Student: The target is a restriction endonuclease from Pseudomonadota, with this sequence: MLNPTKVAGFTKRLLDLGSLAPHPRGYAFEEFLRDLFDAYRLEAHKAFRNRGEQIDGSFQLDGHTYLLEAKWQNAPSDAADLHVFQGKIGEKSDWSRGLFVSYAGFSADGLAAFGRAKRIICMDGLDMHEALSRGISLDKLLRDKARKAAETGLPFVRVCDL

The starting minibinder has this one: SIKDVDLSDEGTFPDNMTYALRELPKILVPPMVDTIRYTFDAFKAAKAAGDDKQAKELRQILIEIIDMIAKHQ

Predicted complex (target, then binder):
Amino acid sequence: MLNPTKVAGFTKRLLDLGSLAPHPRGYAFEEFLRDLFDAYRLEAHKAFRNRGEQIDGSFQLDGHTYLLEAKWQNAPSDAADLHVFQGKIGEKSDWSRGLFVSYAGFSADGLAAFGRAKRIICMDGLDMHEALSRGISLDKLLRDKARKAAETGLPFVRVCDL
Amino acid sequence: SIKDVDLSDEGTFPDNMTYALRELPKILVPPMVDTIRYTFDAFKAAKAAGDDKQAKELRQILIEIIDMIAKHQ
């Protein structure tokens, strides 16, 4: 659990990002997420290449490595975005899972077309603001999302439904 | 209007921040307002606990948040 001043600092930083133009905003959002995850001791790592694919970052949770995709576009993410990320993870790798963070959220048609989660869980900007507004420990949040994804087969279960 | 909010005076800050929180829903979605409200609640808890250092830090963060929002209106 972070102290309230640190939480407030991340809140300010997240709100500040909203005033950036889309391209620098997306880049800053990736950095923000890695710093936030590292503050919760998730051993966040910066972007790297995996089999020629660019990966936005990675982190550790409960002995599993998660690959990170971070998007802050004006439109919600769709099935094509999720399929691209699934390809980056690779279906044969038992070492990696994925977290897809889309600030603008996910289209309902896109989630339906993507179908069942295999190794991807999802988070949106409303989830992030809700977690910060409650002082929720990010590691607990991610564990709960992973559990719900396993129980329901759905890649995206909102913080308010956990 | 959020542009009319003056948070510079420590004595009036709590009342003026309360006013700001009433104005924010007109321009921000609820989860964003709630994150700012959480920060103000933490400020009030720090004041009640006599933690002057934390209260000052949280007030400064709130001032910066409101200034940024007002500038983009």

Tutor: All the structures and changes in binding here are computed predictions, not measurements.

Student: The first step is Q54A, in the binder's third helix, where Gln54 hydrogen-bonds to the target's Thr5. What happens?

Tutor: Computed binding goes down, so the starting design stays. Alanine hardly reaches Thr5, and the binder's Leu58 loses its contact with that threonine too. The cost may come from this wider loosening more than from the hydrogen bond alone.

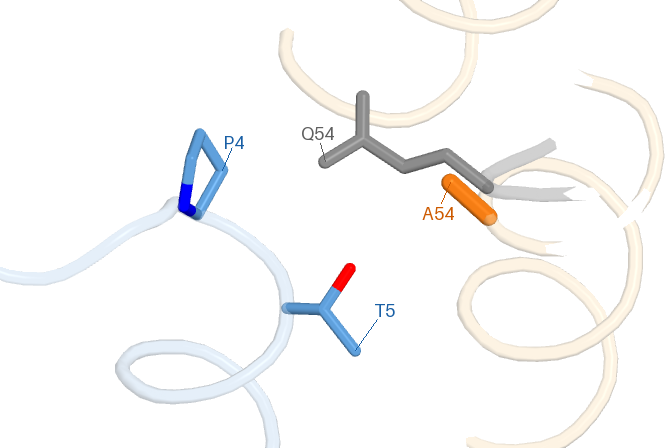
Q54A beside the target's Pro4 and Thr5, with the old side chain in gray, the new one in orange and target residues in blue. In every panel, a dashed line is a polar contact in that particular model; the text goes by what most predictions agree on, which may be fewer bonds.

Student: In the binder's second helix, Ile36 rests against the target's Leu15. What does I36Y do?

Tutor: It is expected to reduce affinity sharply. The variant has no reliable predicted placement on the target, so its contacts are unknown. A bulky aromatic ring with a hydroxyl group may not fit where isoleucine meets leucine.

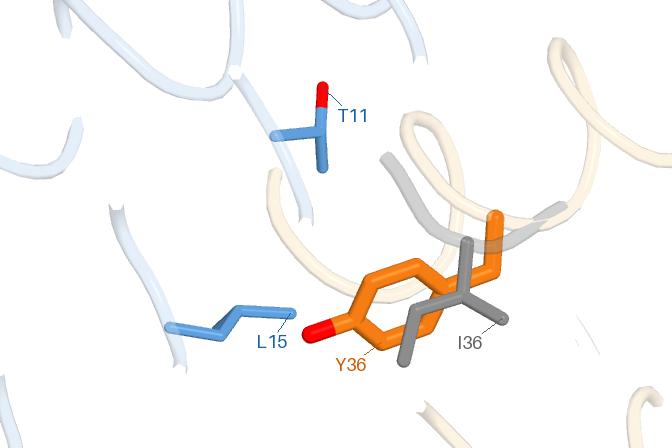
I36Y with the target's Thr11 and Leu15.

Student: The binder's Glu64 lies against the target's Lys12 and forms a salt bridge with it. How does E64H fare?

Tutor: Computed binding falls a long way, and the bound arrangement becomes uncertain. Histidine is mostly neutral, so a likely cause is the loss of the negative charge that complements the lysine.

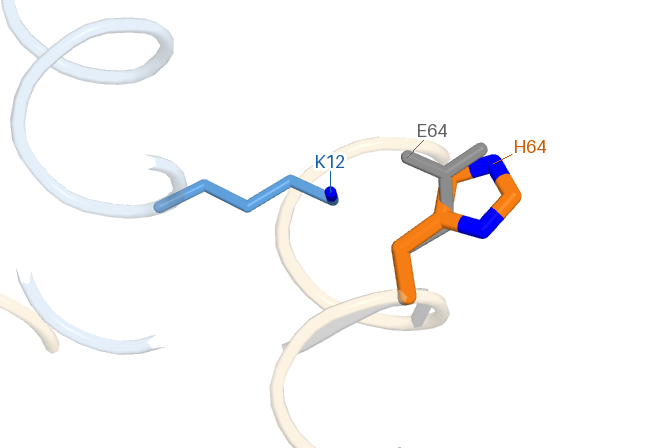
E64H laid onto the earlier design's pose, next to the target's Lys12.

Student: What about L58K? The binder's Leu58 touches the target's Thr5.

Tutor: A large loss of affinity is expected, with no trustworthy structure to inspect. Lysine puts a charge where a hydrophobic side chain sat, which may disturb the contact with Thr5 or the binder's own packing.

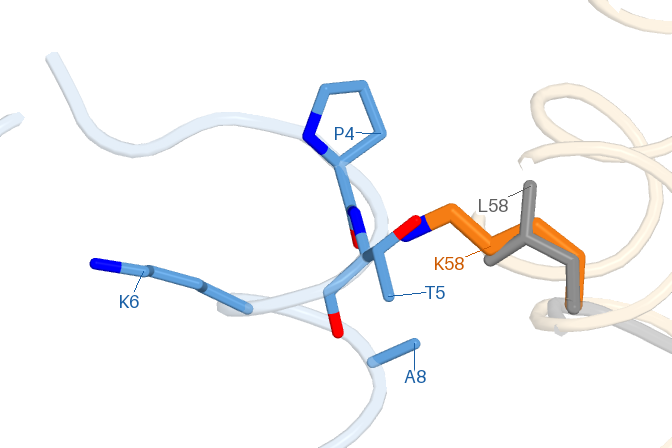
L58K overlaid on the earlier pose, with the target's Pro4, Thr5, Lys6 and Ala8.

Student: Pro31, in the binder's second helix, sits against the target's Leu126. What comes of P31D?

Tutor: Computed binding drops steeply, and the binder can't be placed with confidence. A charged aspartate is probably a poor partner for leucine, and proline's rigid ring may also help shape this part of the helix.

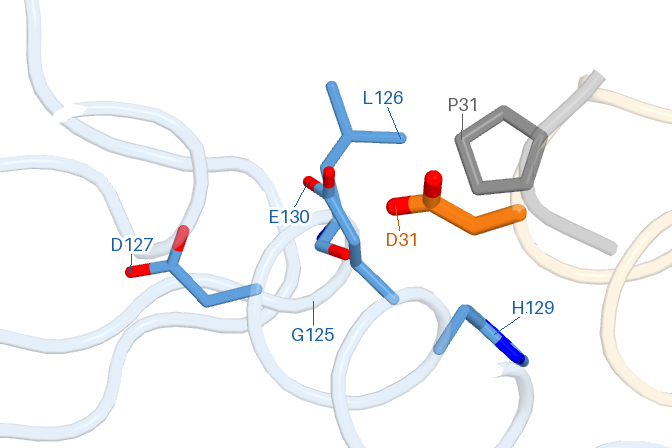
P31D laid onto the earlier pose, near the target's Leu126, Asp127, His129 and Glu130.

Student: E64R returns to the binder's Glu64 and its salt bridge with the target's Lys12. How does arginine do?

Tutor: This mutation is expected to reduce affinity greatly, leaving the starting sequence as the best design so far. No dependable complex emerges, but reversing the charge plausibly turns attraction to Lys12 into repulsion.

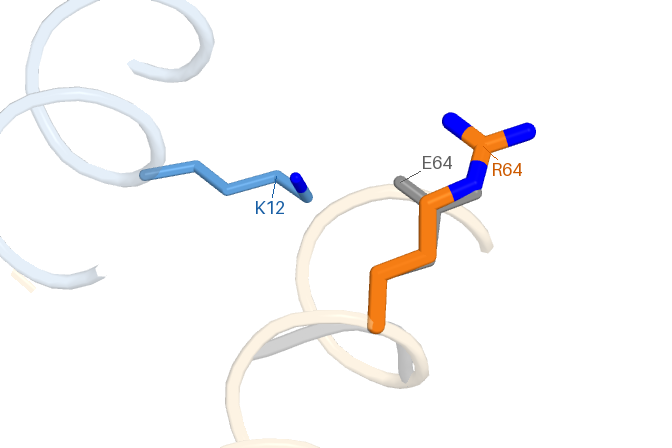
E64R superimposed on the earlier pose, beside the target's Lys12.

Student: The binder's Met32 contacts the target's Leu15 and His129. What is the effect of M32Q?

Tutor: Computed binding goes up, and M32Q is carried forward. Gln32 keeps both contacts. Elsewhere, the binder's Thr35 gains a hydrogen bond to the target's Thr11, while its Gln54 loses the one to Thr5. Glutamine has about the reach of methionine, and its polar tip may better suit a site bordered by histidine.

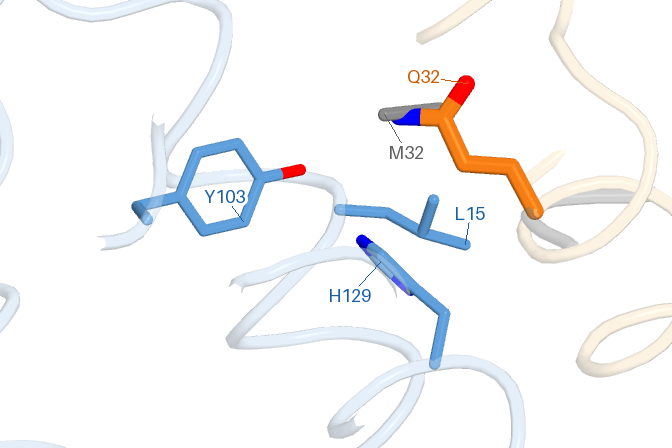
M32Q among the target's Leu15, Tyr103 and His129.

Student: On that design, the next step is I61V. The binder's Ile61 nestles against the target's Ala8 and Lys12. What follows?

Tutor: It is expected to reduce affinity, so isoleucine stays. Valine touches the same two residues, so the contacts alone don't explain the loss. Being one carbon smaller, it may fill the space less snugly.

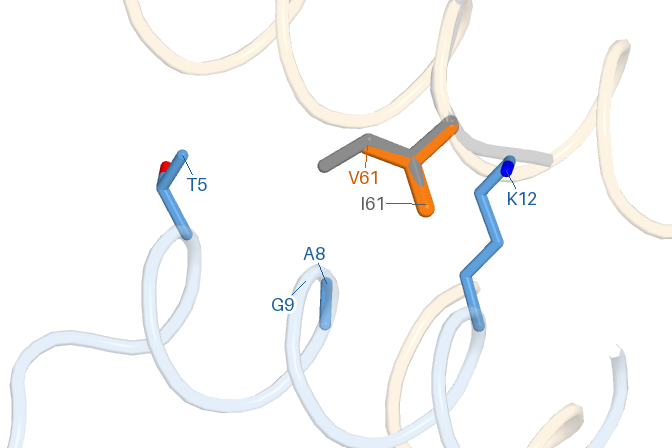
I61V with the target's Thr5, Ala8, Gly9 and Lys12.

Student: In the best design so far, Glu64 still leans on the target's Lys12. What does E64A do?

Tutor: Computed binding goes far down, and the prediction settles on no convincing complex. Alanine adds neither bulk nor positive charge, which suggests that losing the acidic side chain is damaging in itself.

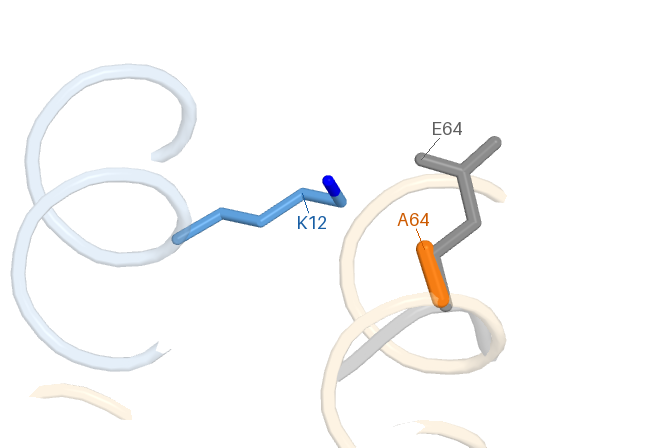
E64A laid onto the earlier pose, alongside the target's Lys12.

Student: And Q32R? The binder's Gln32 currently touches the target's Leu15 and His129.

Tutor: That is expected to reduce affinity by a wide margin, so glutamine is kept. Arginine still touches both residues, but the binder's Thr35 loses its hydrogen bond to the target's Thr11, and the binder's Tyr38 loses a contact with the target's Arg134. The longer, positively charged side chain may be hard to accommodate and may nudge the helix out of place.

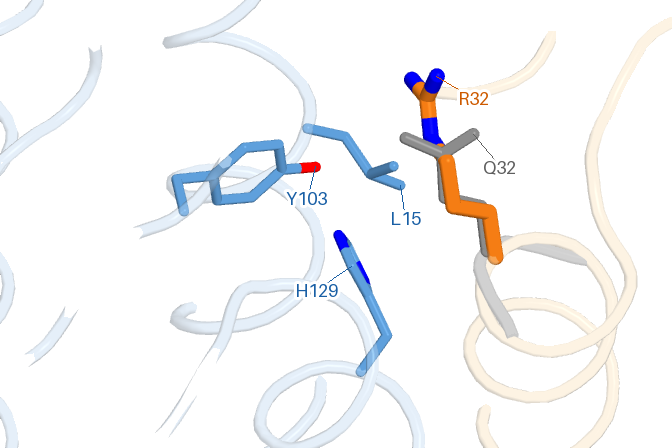
Q32R with the target's Leu15, Tyr103 and His129.

Student: Met68, in the binder's third helix, lies against the target's Leu15 and Asp16. How does M68N turn out?

Tutor: It is expected to enhance affinity, and it joins M32Q in the best design so far. Asn68 trades methionine's packing for hydrogen bonds to the target's Asp16 and Ser19. A short amide that can both donate and accept hydrogen bonds seems a better match for this polar stretch of the target helix.

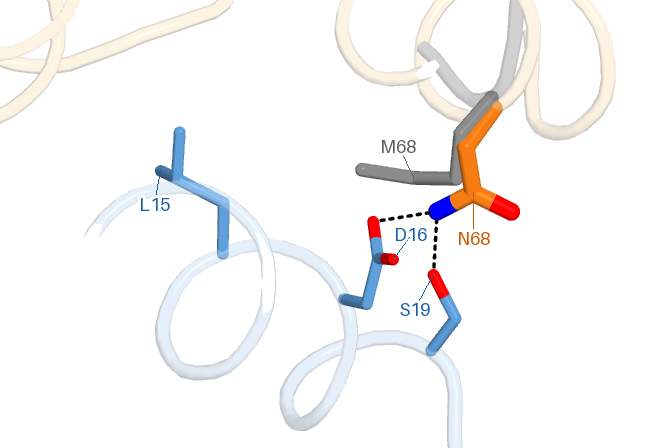
M68N beside the target's Leu15, Asp16 and Ser19.

Student: The binder's Thr39 meets the target's Ala8. What happens with T39I?

Tutor: Computed binding goes down, and threonine stays. Ile39 touches the target's Thr11 as well as Ala8, while the binder's Tyr38 loses contact with the target's Arg134. The larger side chain may shift its neighbours, though the contacts give no clear cause. Touching an extra residue need not improve a design.

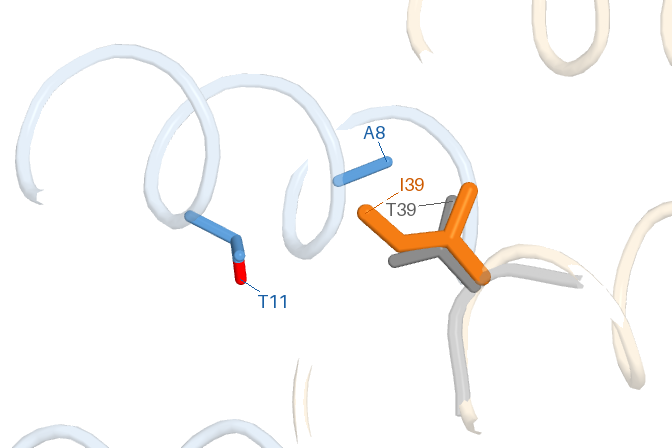
T39I with the target's Ala8 and Thr11.

Student: The binder's Thr35 hydrogen-bonds to the target's Thr11 and fits against both Thr11 and Ser133. What does T35G do?

Tutor: Computed binding rises, so T35G is kept along with M32Q and M68N. Glycine only grazes those two residues, the hydrogen bond is gone, and the binder's Tyr38 loses its contact with the target's Arg134. These losses don't explain a gain. One possibility is that removing the side chain lets the helix settle more comfortably against the target, outweighing glycine's usual cost to helix stability.

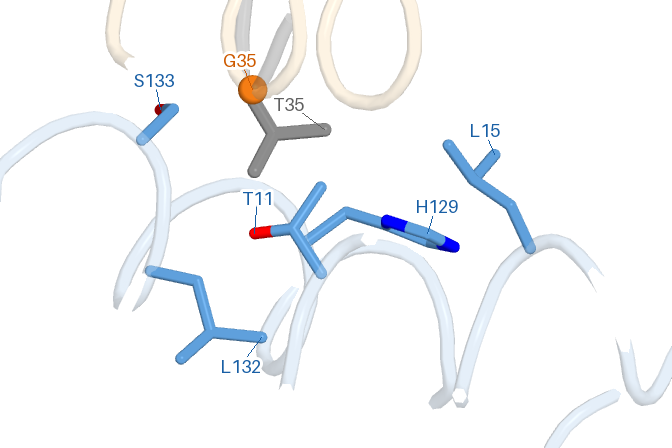
T35G facing the target's Thr11, Leu15, His129, Leu132 and Ser133.

Student: T39I comes up again, now with Gly35 in the binder and Thr39 still touching the target's Ala8. What is the result?

Tutor: Computed binding is about unchanged, and the mutation is not adopted. Ile39 again reaches the target's Ala8 and Thr11. Position 35 is one helical turn away, so glycine there may leave room for isoleucine. The same mutation can be costly in one design and neutral in a close relative.

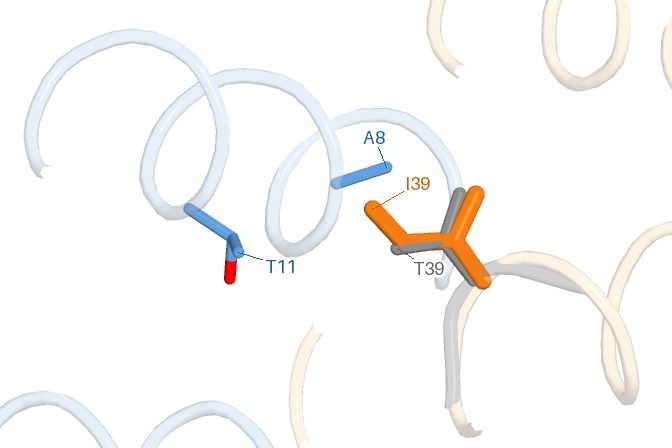
T39I in the Gly35 design, with the target's Ala8 and Thr11.

Student: In the best design so far, Gln54 once more hydrogen-bonds to the target's Thr5. What about Q54S?

Tutor: Expected affinity stays much the same, and Gln54 remains. Serine makes scant contact with Thr5, so that hydrogen bond looks dispensable here. Unlike with alanine, the binder's Leu58 keeps its contact, which may account for the difference, although the two mutations are made in different designs.

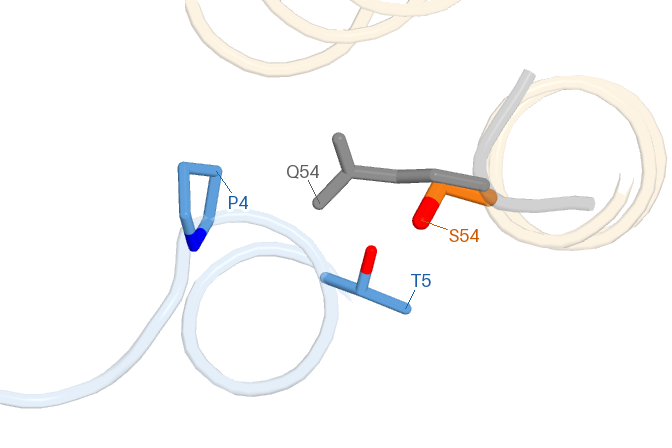
Q54S near the target's Pro4 and Thr5.

Student: Asp67, in the binder's third helix, has no consistent contact with the target. How does D67E do?

Tutor: Computed binding hardly moves, so aspartate stays. Glutamate finds no lasting partner on the target either. Keeping the charge while adding one carbon probably changes little that the target encounters.

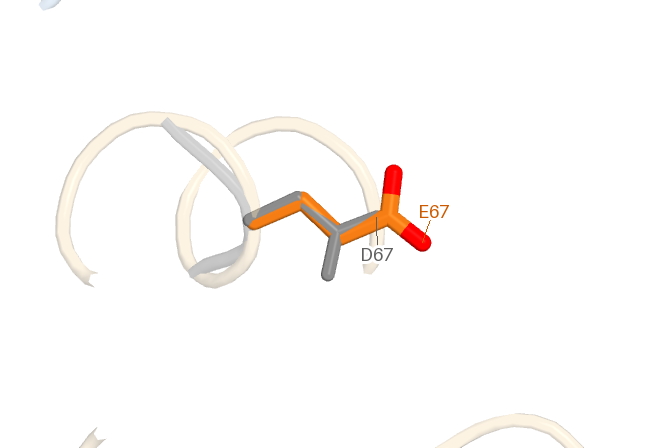
D67E, with no target residue close enough to be drawn.

Student: The binder's Glu64 rests on the target's Lys12 and forms a salt bridge with it in this design. What does E64D do?

Tutor: It is expected to leave affinity roughly as it is, and Glu64 is retained. The shorter aspartate still touches Lys12 but makes no salt bridge. Since histidine, arginine and alanine all do so poorly in earlier designs, a negative charge near the lysine seems to matter more than the exact geometry of the bridge.

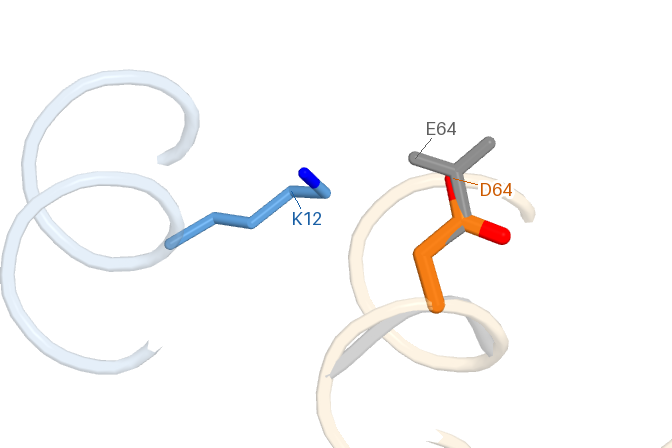
E64D next to the target's Lys12.

Student: Which design is best overall?

Tutor: The one carrying M32Q, T35G and M68N. Its computed binding is far above that of the starting design, and its interface is predicted with confidence.

Its sequence is: SIKDVDLSDEGTFPDNMTYALRELPKILVPPQVDGIRYTFDAFKAAKAAGDDKQAKELRQILIEIIDNIAKHQ

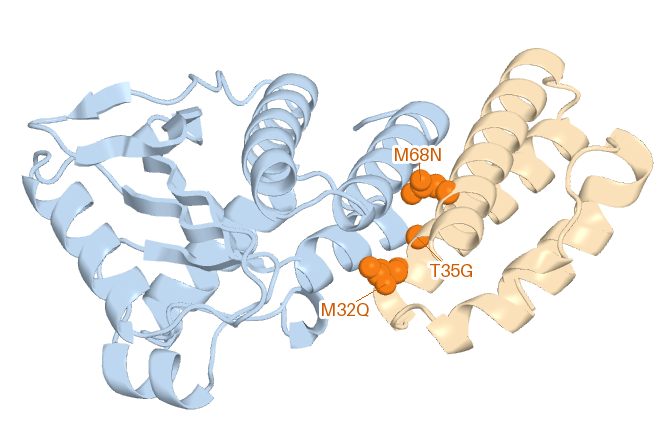
The whole final complex, with the target in pale blue, the binder in pale orange and the side chains that differ from the start as orange spheres.

Student: So what does this target want from a binder?

Tutor: The predictions favor two binder helices covering the target helix that runs from Pro4 to Ser19, with one also reaching the patch from Leu126 to Gly135. On the binder's second helix, they favor Pro31 against the target's Leu126, His129 and Glu130, and an aliphatic Ile36 against its Leu15. Position 32 suits a neutral, polar glutamine, which in the final design touches the target's Leu15 and His129 and hydrogen-bonds to its Tyr103. Glycine does better than threonine at 35, and isoleucine offers nothing over threonine at 39.

On the binder's third helix, they favor hydrophobic Leu58 against the target's Thr5, and Ile61 against its Ala8 and Lys12. They also favor an acidic residue at 64 beside that lysine, and asparagine at 68 to hydrogen-bond with the target's Asp16 and Ser19. Serine at 54 and glutamate at 67 are tolerated. The binder's Tyr38, Glu57, Ile65 and His72 also make contact, but no step tests them.

The largest predicted losses come from removing or reversing the charge at 64, introducing aspartate at 31, arginine at 32 or lysine at 58, and placing tyrosine at 36. Trimming Ile61 to valine or Gln54 to alanine costs less, but the predictions favor avoiding those too.